Side-chain replacements in a nanobody against a pyrroline-5-carboxylate reductase N-terminal domain protein

The target was an Enterobacterales protein containing a pyrroline-5-carboxylate reductase catalytic N-terminal domain. Its site combined a largely hydrophobic helical face with neighbouring strands and a proline-bearing loop.

Target sequence: MKRTGILGLDALTEALVRDLFLADPDAQVFLSPGTGERAQRLSQEFPCWTLEDPQALVDEVDVLIISSDAASRPELYDRVQLRRALNLVSLVPEVSSQALRKCFRQAE

Starting nanobody (VHH): QLQLVESGGGLVQAGGSLRLSCTASGSVLSSGWFRQGPGKEREFVAYIFVLSGSAYYADSVKGRFTISRDNAKNTLYLQMNSLKSEDTAVYYCAAVVLLDELYEVWGKGTRVTVSS

In silico complex, binder last:
């Protein structure tokens, strides 16, 4: 069973989470950070898990969705290691997942 | 493997219109249009979520471009009106697919040239 992580919440990633639960009510979704109105709203409507530490999120999931909110935080690129097997999906309008992967540290 | 095929690009005069199409070989969760102009990085144009119908646009195209879908045909459209020379780019279709996990897929692009 695949686990989906949402790194940062904005309009696009919130919309993705809603559509994902419409398509699969049993989706396993993890949010980081768990604070803020969007994360709280989603957690009240859907059985989302929240993780404050972004590395804990990466380690928990099989698929990581990167938001513009997360991409605008340069400290995440230095702190977070992405393993090679992690499937990365970009919801950053300006940046592909291939380009984003190059910005993060590699663990494998 | 799911494939995305763009069509509808071409040469058009400033102020003119074009409609881009992107046909998917299967169902997608969400899809959109991105573009890369000469010497520029790829940028967001428009995005739509299939189940909710929510659509999002870059500020530079709001009011001129309209994204839509024909779900029965698995086809994404971009209606581009009031075209400007700045809209000259290769336009890419991209989608997020839900199978056993989420993954993204990109088309090979269709070229749009807007002449003045």
């Amino acid at each position: 069973m695949k686990r989906t992580g949402i790194l940062g919440l904005d309009a696009l990633t919130e919309a993705l989470v809603r559509d994902l639960f419409l398509a699969d009510p049993d989706a396993q979704v993890f949010l980081s950070p768990g604070t803020g109105e969007r994360a709280q709203r989603l957690s009240q409507e859907f059985p989302c898990w929240t993780l404050e530490d972004p590395q804990a999120l990466v380690d928990e999931v099989d698929v990581l969705i990167i938001s513009s909110d997360a991409a605008s935080r340069p400290e995440l690129y230095d702190r977070v290691q992405l393993r090679r097997a992690l499937n990365l999906v970009s919801l950053v309008p300006e940046v592909s997942s291939q380009a984003l992967r190059k910005c993060f540290r590699q663990a494998e | 493997q799911l494939q995305l095929v763009e069509s509808g690009g071409g040469l058009v005069q400033a102020g003119g219109s074009l409609r881009l199409s992107c046909t998917a070989s299967g169902s997608v969760l969400s899809s959109g249009w991105f573009r890369q102009g000469p010497g520029k990085e790829r940028e967001f144009v428009a995005y739509i979520f299939v189940l909710s119908g929510s659509a999002y646009y870059a500020d530079s195209v709001k009011g001129r471009f309209t994204i839509s879908r024909d779900n029965a045909k698995n086809t994404l459209y971009l209606q581009m009106n009031s075209l400007k020379s700045e809209d000259t780019a290769v336009y890419y279709c991209a989608a997020v697919v839900l199978l056993d996990e989420l993954y993204e897929v990109w088309g090979k692009g269709t070229r749009v040239t807007v002449s003045s």

All structures and binding effects here were model predictions, and experiments might show otherwise. Numbering runs sequentially along each chain, without an antibody scheme, and residues belong to the nanobody unless assigned to the target.

At the start, L29, F49, Y56 and L98 covered target L12, A15, L16 and L20, while L51 and S52 hydrogen-bonded to target D19. F34 and F44 lay against target P93, and E101, L102 and E104 reached the strands. This design served as the first lead, and each variant was made from, and compared with, the current lead.

Variant 1. Under E101G, predicted affinity for the target went up sharply. The glutamate had lain against target K2, V63 and N87 and hydrogen-bonded to the last of these. Glycine only grazed target K2, but neighbouring D100 now packed against that lysine and formed a main-chain hydrogen bond with it. Removing a partly buried charge, or freeing the loop to settle, may have outweighed the lost contacts. This became the current lead.

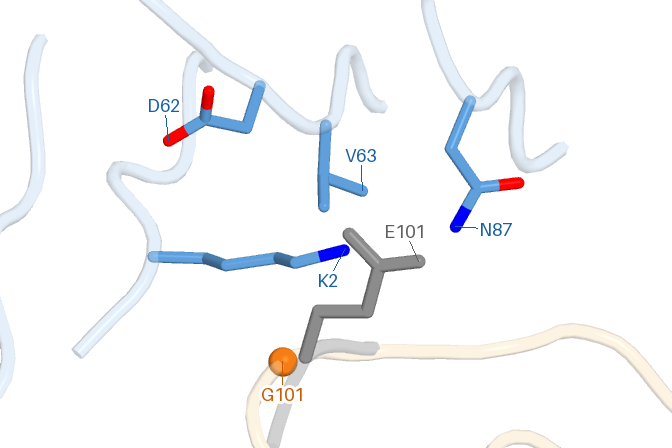
E101G beside target K2, D62, V63 and N87, with the old side chain gray, the new one orange and target residues blue. Each close-up shows one of several predicted models, with close polar atoms joined by dashes; the description keeps to bonds found in a majority of the models.

Variant 2. After S30G, the computed affinity was much lower. Serine had only brushed target L16, and glycine made no lasting contact. Elsewhere, L29 came off target L16, and the backbone hydrogen bonds from V50 to target D19 and from D100 to target K2 disappeared. The serine probably helped to hold its loop in shape.

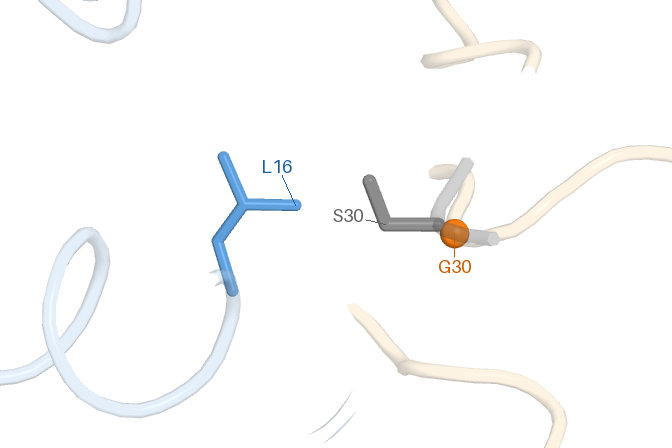
S30G with target L16.

Variant 3. Given V97L, the model expected essentially unaltered binding. Neither valine nor leucine kept any contact with the target, consistent with a conservative replacement outside the interface. The current lead retained valine.

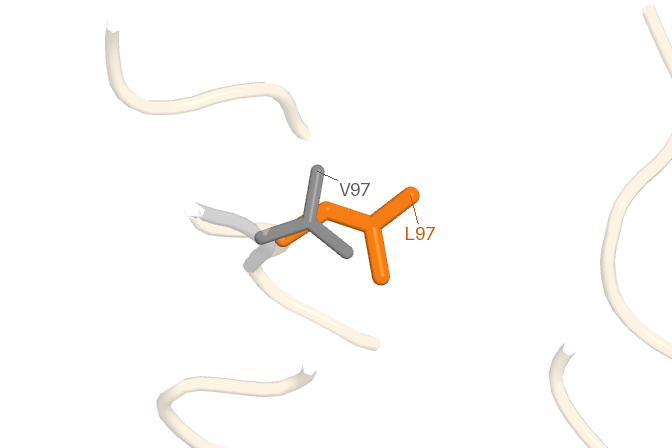
V97L, with no target residue near enough to be drawn.

Variant 4. What E104D did to predicted binding was weaken it greatly. Glutamate had packed against target V89 and hydrogen-bonded to target S97 and the backbone of target S90. Aspartate kept only the packing, while L29 lost target L16 and D100 lost target K2. With the charge unchanged, the likely cause was the shorter reach of a side chain missing one methylene.

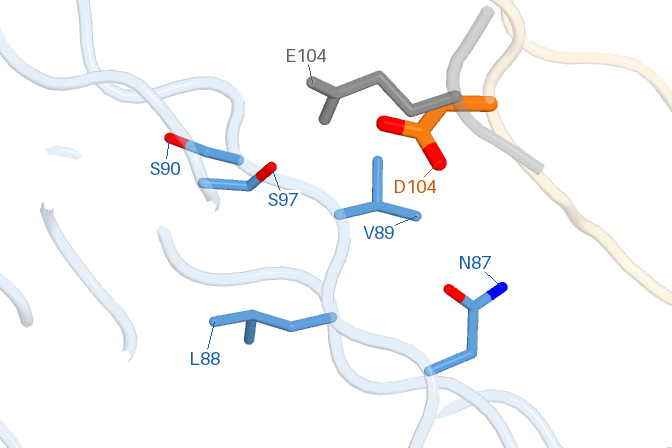
E104D among target N87, L88, V89, S90 and S97.

Variant 5. The G101N mutant was expected to bind far less avidly than the current lead. Asparagine rested against target K2 more fully than glycine had, and Y56 gained target A11. However, D100 lost its packing and main-chain bond with target K2, and E104 came off target V89. A polar side chain here seemed to disturb the loop while offering little in return.

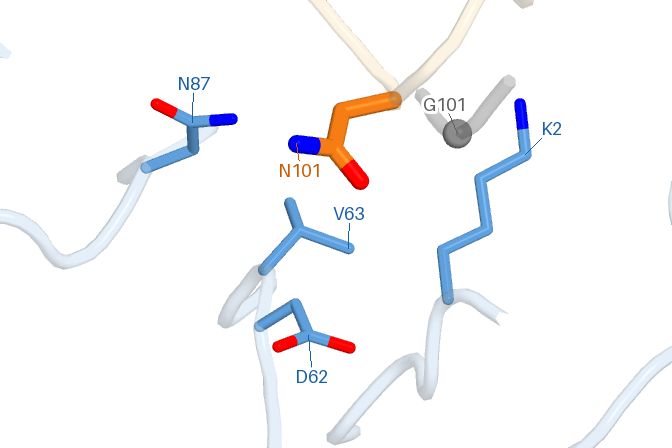
G101N with target K2, D62, V63 and N87.

Variant 6. Under F49P, modelled affinity fell steeply. The phenyl ring had spanned target L12, A15, L16 and D19, in the middle of the helical face. The proline variant could not be placed reliably, so its contacts were unknown. Losing that hydrophobic cover and distorting the nanobody's backbone could both have contributed.

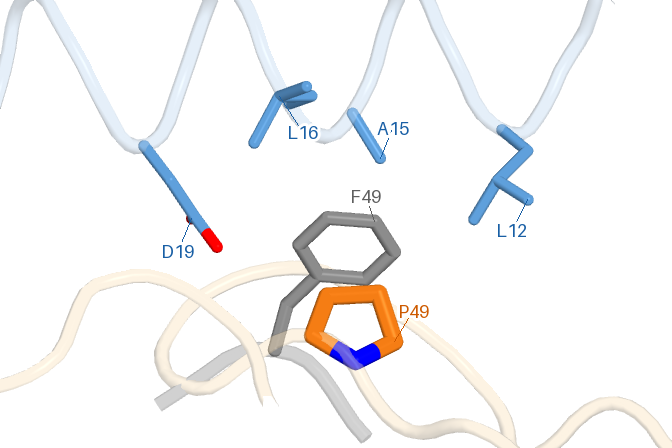
F49P facing target L12, A15, L16 and D19.

Variant 7. After S54L/V97L, the predicted affinity was higher. S54 had made no stable contact, whereas leucine lightly touched target A15, and position 97 again stayed clear of the target. Further away, V96 gained target V89, and E104 added packing and a backbone hydrogen bond at target S97. Since V97L alone had been neutral, S54L was the likelier contributor, perhaps by extending the hydrophobic edge, though it was never tested alone. Both replacements were carried forward.

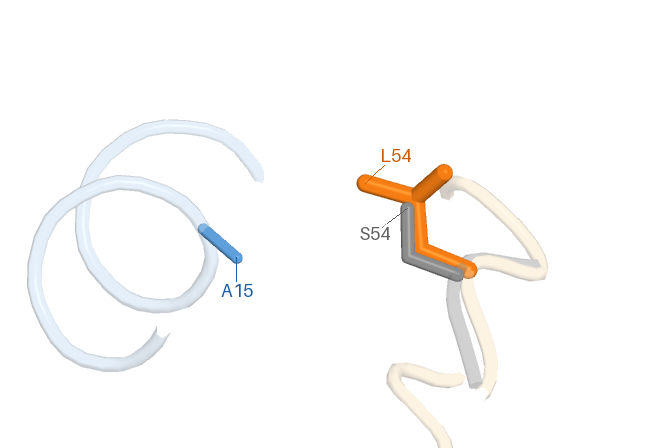
S54L near target A15.

Variant 8. Given Y56S/L98H, the model expected greatly diminished binding. Serine gave up the tyrosine's packing against target L12. Histidine kept the leucine's contact with target L20 and also reached target D24, but V96 left target V89 and D100 lost a salt bridge to target K2. Both replacements put more polar groups opposite target leucines, and either could have caused the damage.

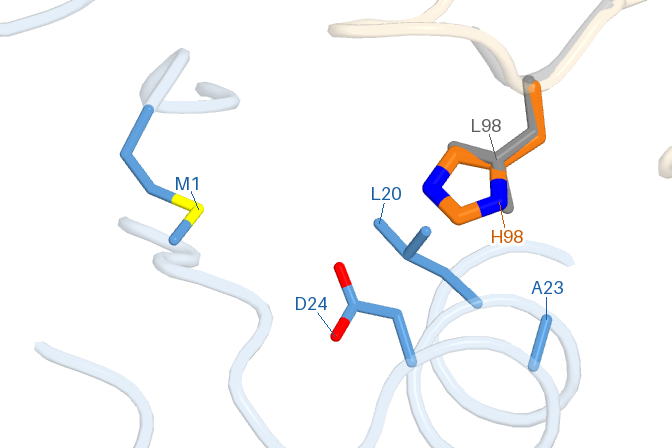
L98H with target M1, L20, A23 and D24.

Variant 9. The effect of S52H was to weaken computed binding. Histidine preserved the serine's backbone and side-chain hydrogen bonds to target D19, and both it and L51 now packed against that aspartate. V96 lost target V89, but the local contacts did not explain the decline.

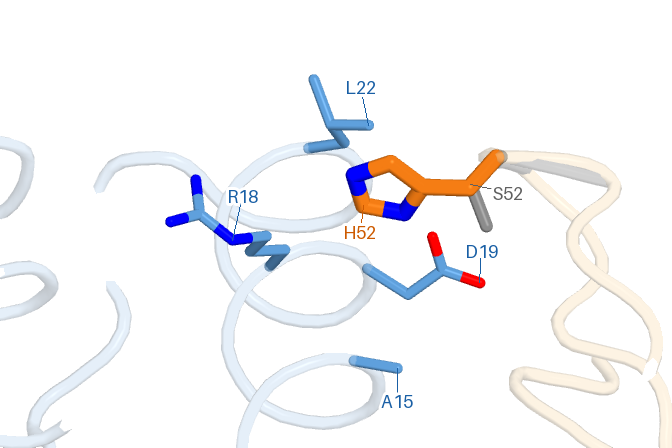
S52H beside target A15, R18, D19 and L22.

Variant 10. The G101D mutant was predicted to bind less avidly than the current lead. Where glycine had skimmed target M1 and K2, aspartate packed against target K2 and V63 and hydrogen-bonded to target N87, much like the original glutamate. Y56 gained target A15, but D100 lost its packing, main-chain bond and salt bridge with target K2. The new hydrogen bond apparently did not repay those losses and the cost of partly burying a carboxylate.

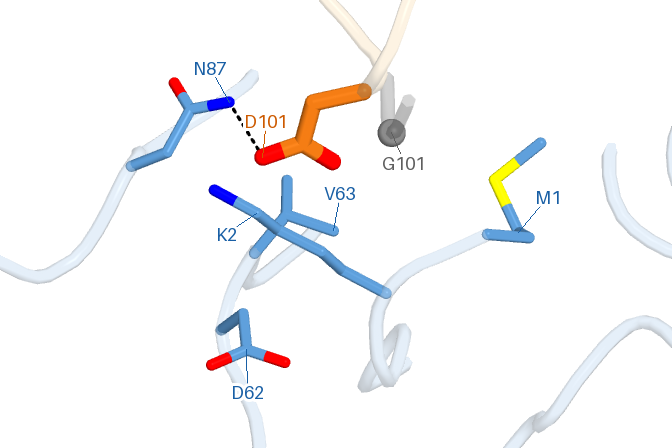
G101D with target M1, K2, D62, V63 and N87.

Variant 11. Under V96T/E104L, expected affinity dropped a long way, and no dependable binding geometry emerged. Both original residues had contacted target V89, and E104 had hydrogen-bonded to target S90 and S97. A leucine side chain could not supply such bonds, and threonine brought a hydroxyl to a nonpolar contact, but their effects could not be separated.

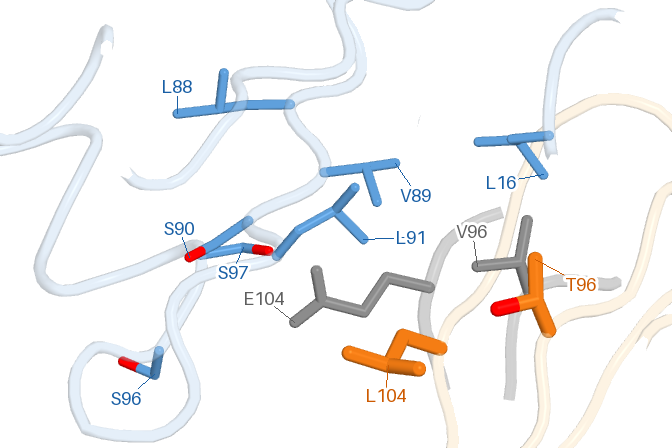
V96T/E104L with target L16, V89, S90, L91 and S97 among the residues drawn.

Variant 12. After G101M, the modelled affinity was higher. In place of glycine's glancing contacts with target M1 and K2, methionine lay across target K2, D62, V63 and N87. The gain came even though D100 lost its packing and salt bridge with target K2, and Y47 left target L91. A flexible, nonpolar chain presumably filled this patch without the desolvation cost of glutamate, aspartate or asparagine. This became the current lead.

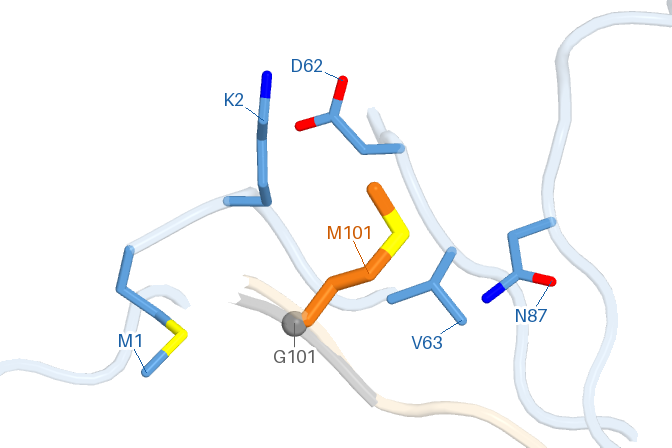
G101M with target M1, K2, D62, V63 and N87.

Variant 13. Given Y103F, the model expected much poorer binding. Tyrosine had rested against target N87, and with phenylalanine the complex was too uncertain to interpret. Only a hydroxyl had been removed, and it had shown no hydrogen bond to the target, so the contacts left the size of the loss unexplained.

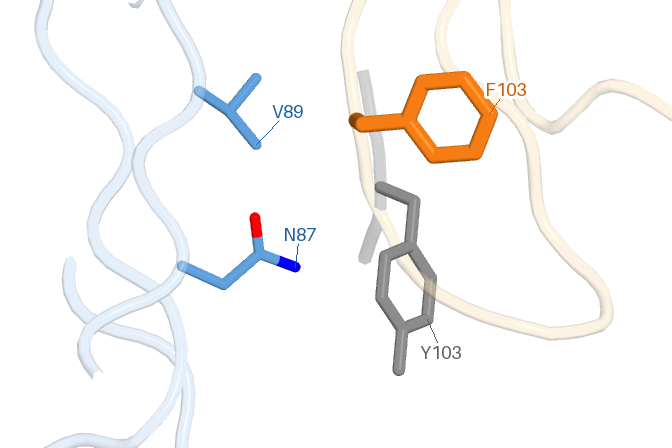
Y103F near target N87 and V89.

Variant 14. What Y103L did to predicted binding was weaken it. The tyrosine's packing against target N87 gave way to faint contacts with target N87 and V89. M101 lost target D62, while Y47 regained target L91. Looser packing may have contributed, but ring loss could not be the whole story, since phenylalanine had fared worse still.

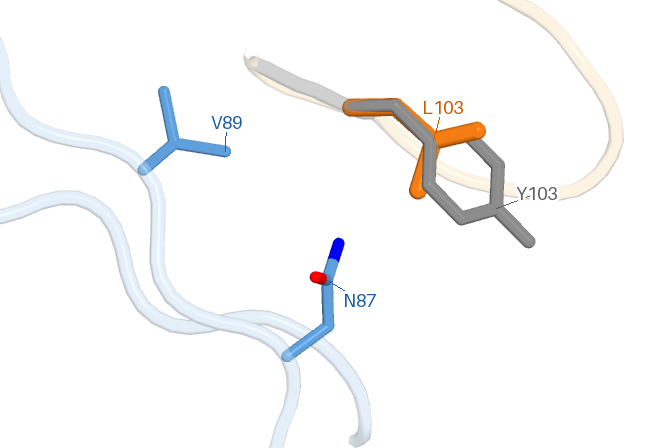
Y103L near target N87 and V89.

Variant 15. The V96M mutant was expected to bind much less avidly than the current lead. Valine had contacted only target V89, and methionine reached target L16 and L91 as well. Yet M101, L102 and Y103 lost their packing against target D62, I65 and N87, respectively. R42 gained a hydrogen bond to the backbone of target P93, but E41 came up against the like charge of target E94. The longer side chain may have wedged the nanobody into a poorer orientation.

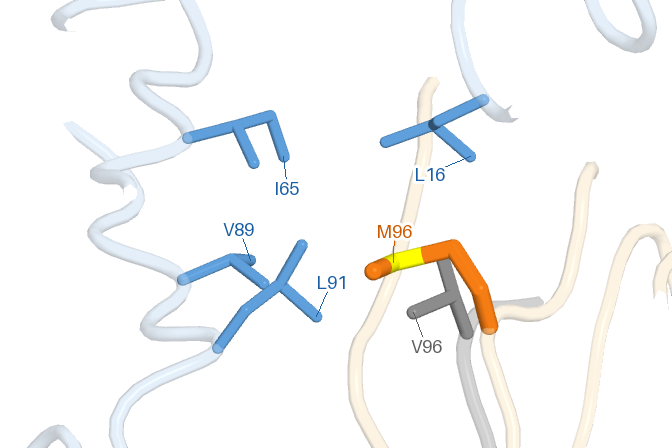
V96M among target L16, I65, V89 and L91.

Variant 16. Under S52P/E104D, computed affinity went down markedly. Proline, having neither an amide hydrogen nor a hydroxyl, lost the serine's bonds to target D19, and L51 shifted from target A23 to target R18. This time aspartate held hydrogen bonds to target S90 and S97, though it lost the packing and backbone bond at the latter. L102 also left target I65, and W106 left target S96. E104D alone had been costly in an earlier lead, so proline's share remained uncertain.

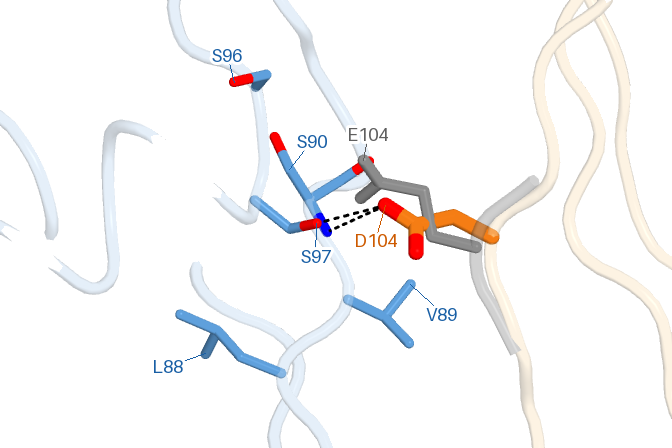
E104D with target L88, V89, S90, S96 and S97.

Variant 17. After S30G/M101E, the predicted affinity was far lower, and the nanobody had no trustworthy placement. S30 had lightly touched target L16, and M101 had covered target K2, D62, V63 and N87. Glycine at 30 and glutamate at 101 had each been unfavourable before, so both plausibly contributed.

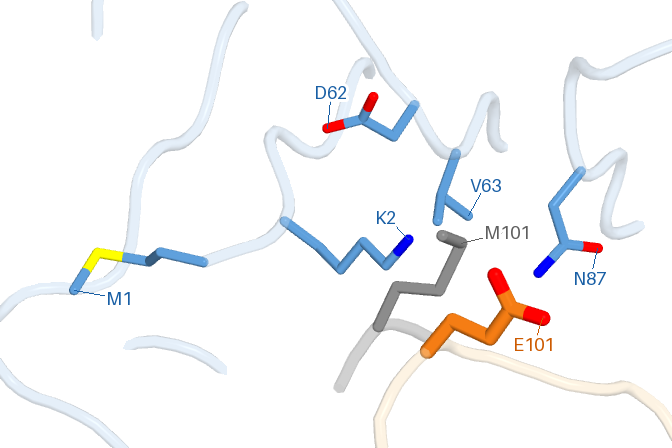
M101E with target M1, K2, D62, V63 and N87.

The best design overall was variant 12, which differed from the start by S54L/V97L/E101M. Its interface was modelled with confidence, and its predicted binding was far better than that of the starting nanobody.

Final sequence: QLQLVESGGGLVQAGGSLRLSCTASGSVLSSGWFRQGPGKEREFVAYIFVLSGLAYYADSVKGRFTISRDNAKNTLYLQMNSLKSEDTAVYYCAAVLLLDMLYEVWGKGTRVTVSS

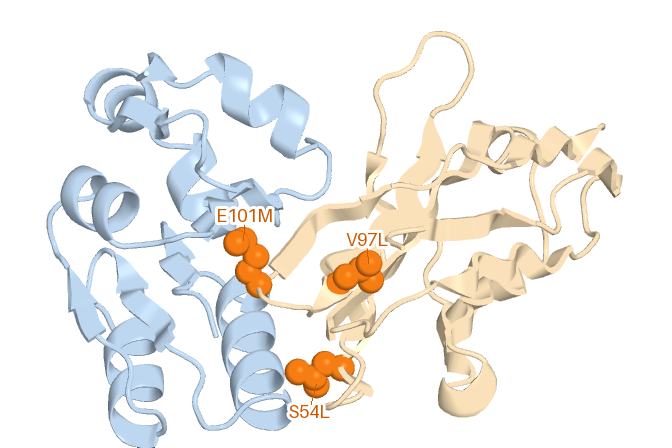
The whole final complex, with the target pale blue, the nanobody pale orange and the side chains that differ from the start as orange spheres.

On the helical face, the predictions favoured hydrophobic cover for target L12, A15, L16 and L20, supplied by aromatic F49 and Y56 and by leucines at 29, 98 and 102. A leucine at 54 probably helped at the rim. Target D19, the charged residue within that face, took hydrogen bonds from the backbone of V50, L51 and S52 and from the side chain at 52, where serine was preferred to histidine.

Along the strands, they favoured methionine at 101, with glycine second and both ahead of the acidic or amide side chains tried. They also favoured a compact valine at 96 against target V89, tyrosine at 103 against target N87, and the full length of glutamate at 104 to engage target S90 and S97. Position 97 accepted either valine or leucine.

The replacements to avoid were glycine at 30, proline at 49, methionine's extra length at 96, polar groups at 101, phenylalanine or leucine at 103, and a shortened acid at 104. Added contacts at a single position were a poor guide to predicted binding, because they often came with losses elsewhere in the interface.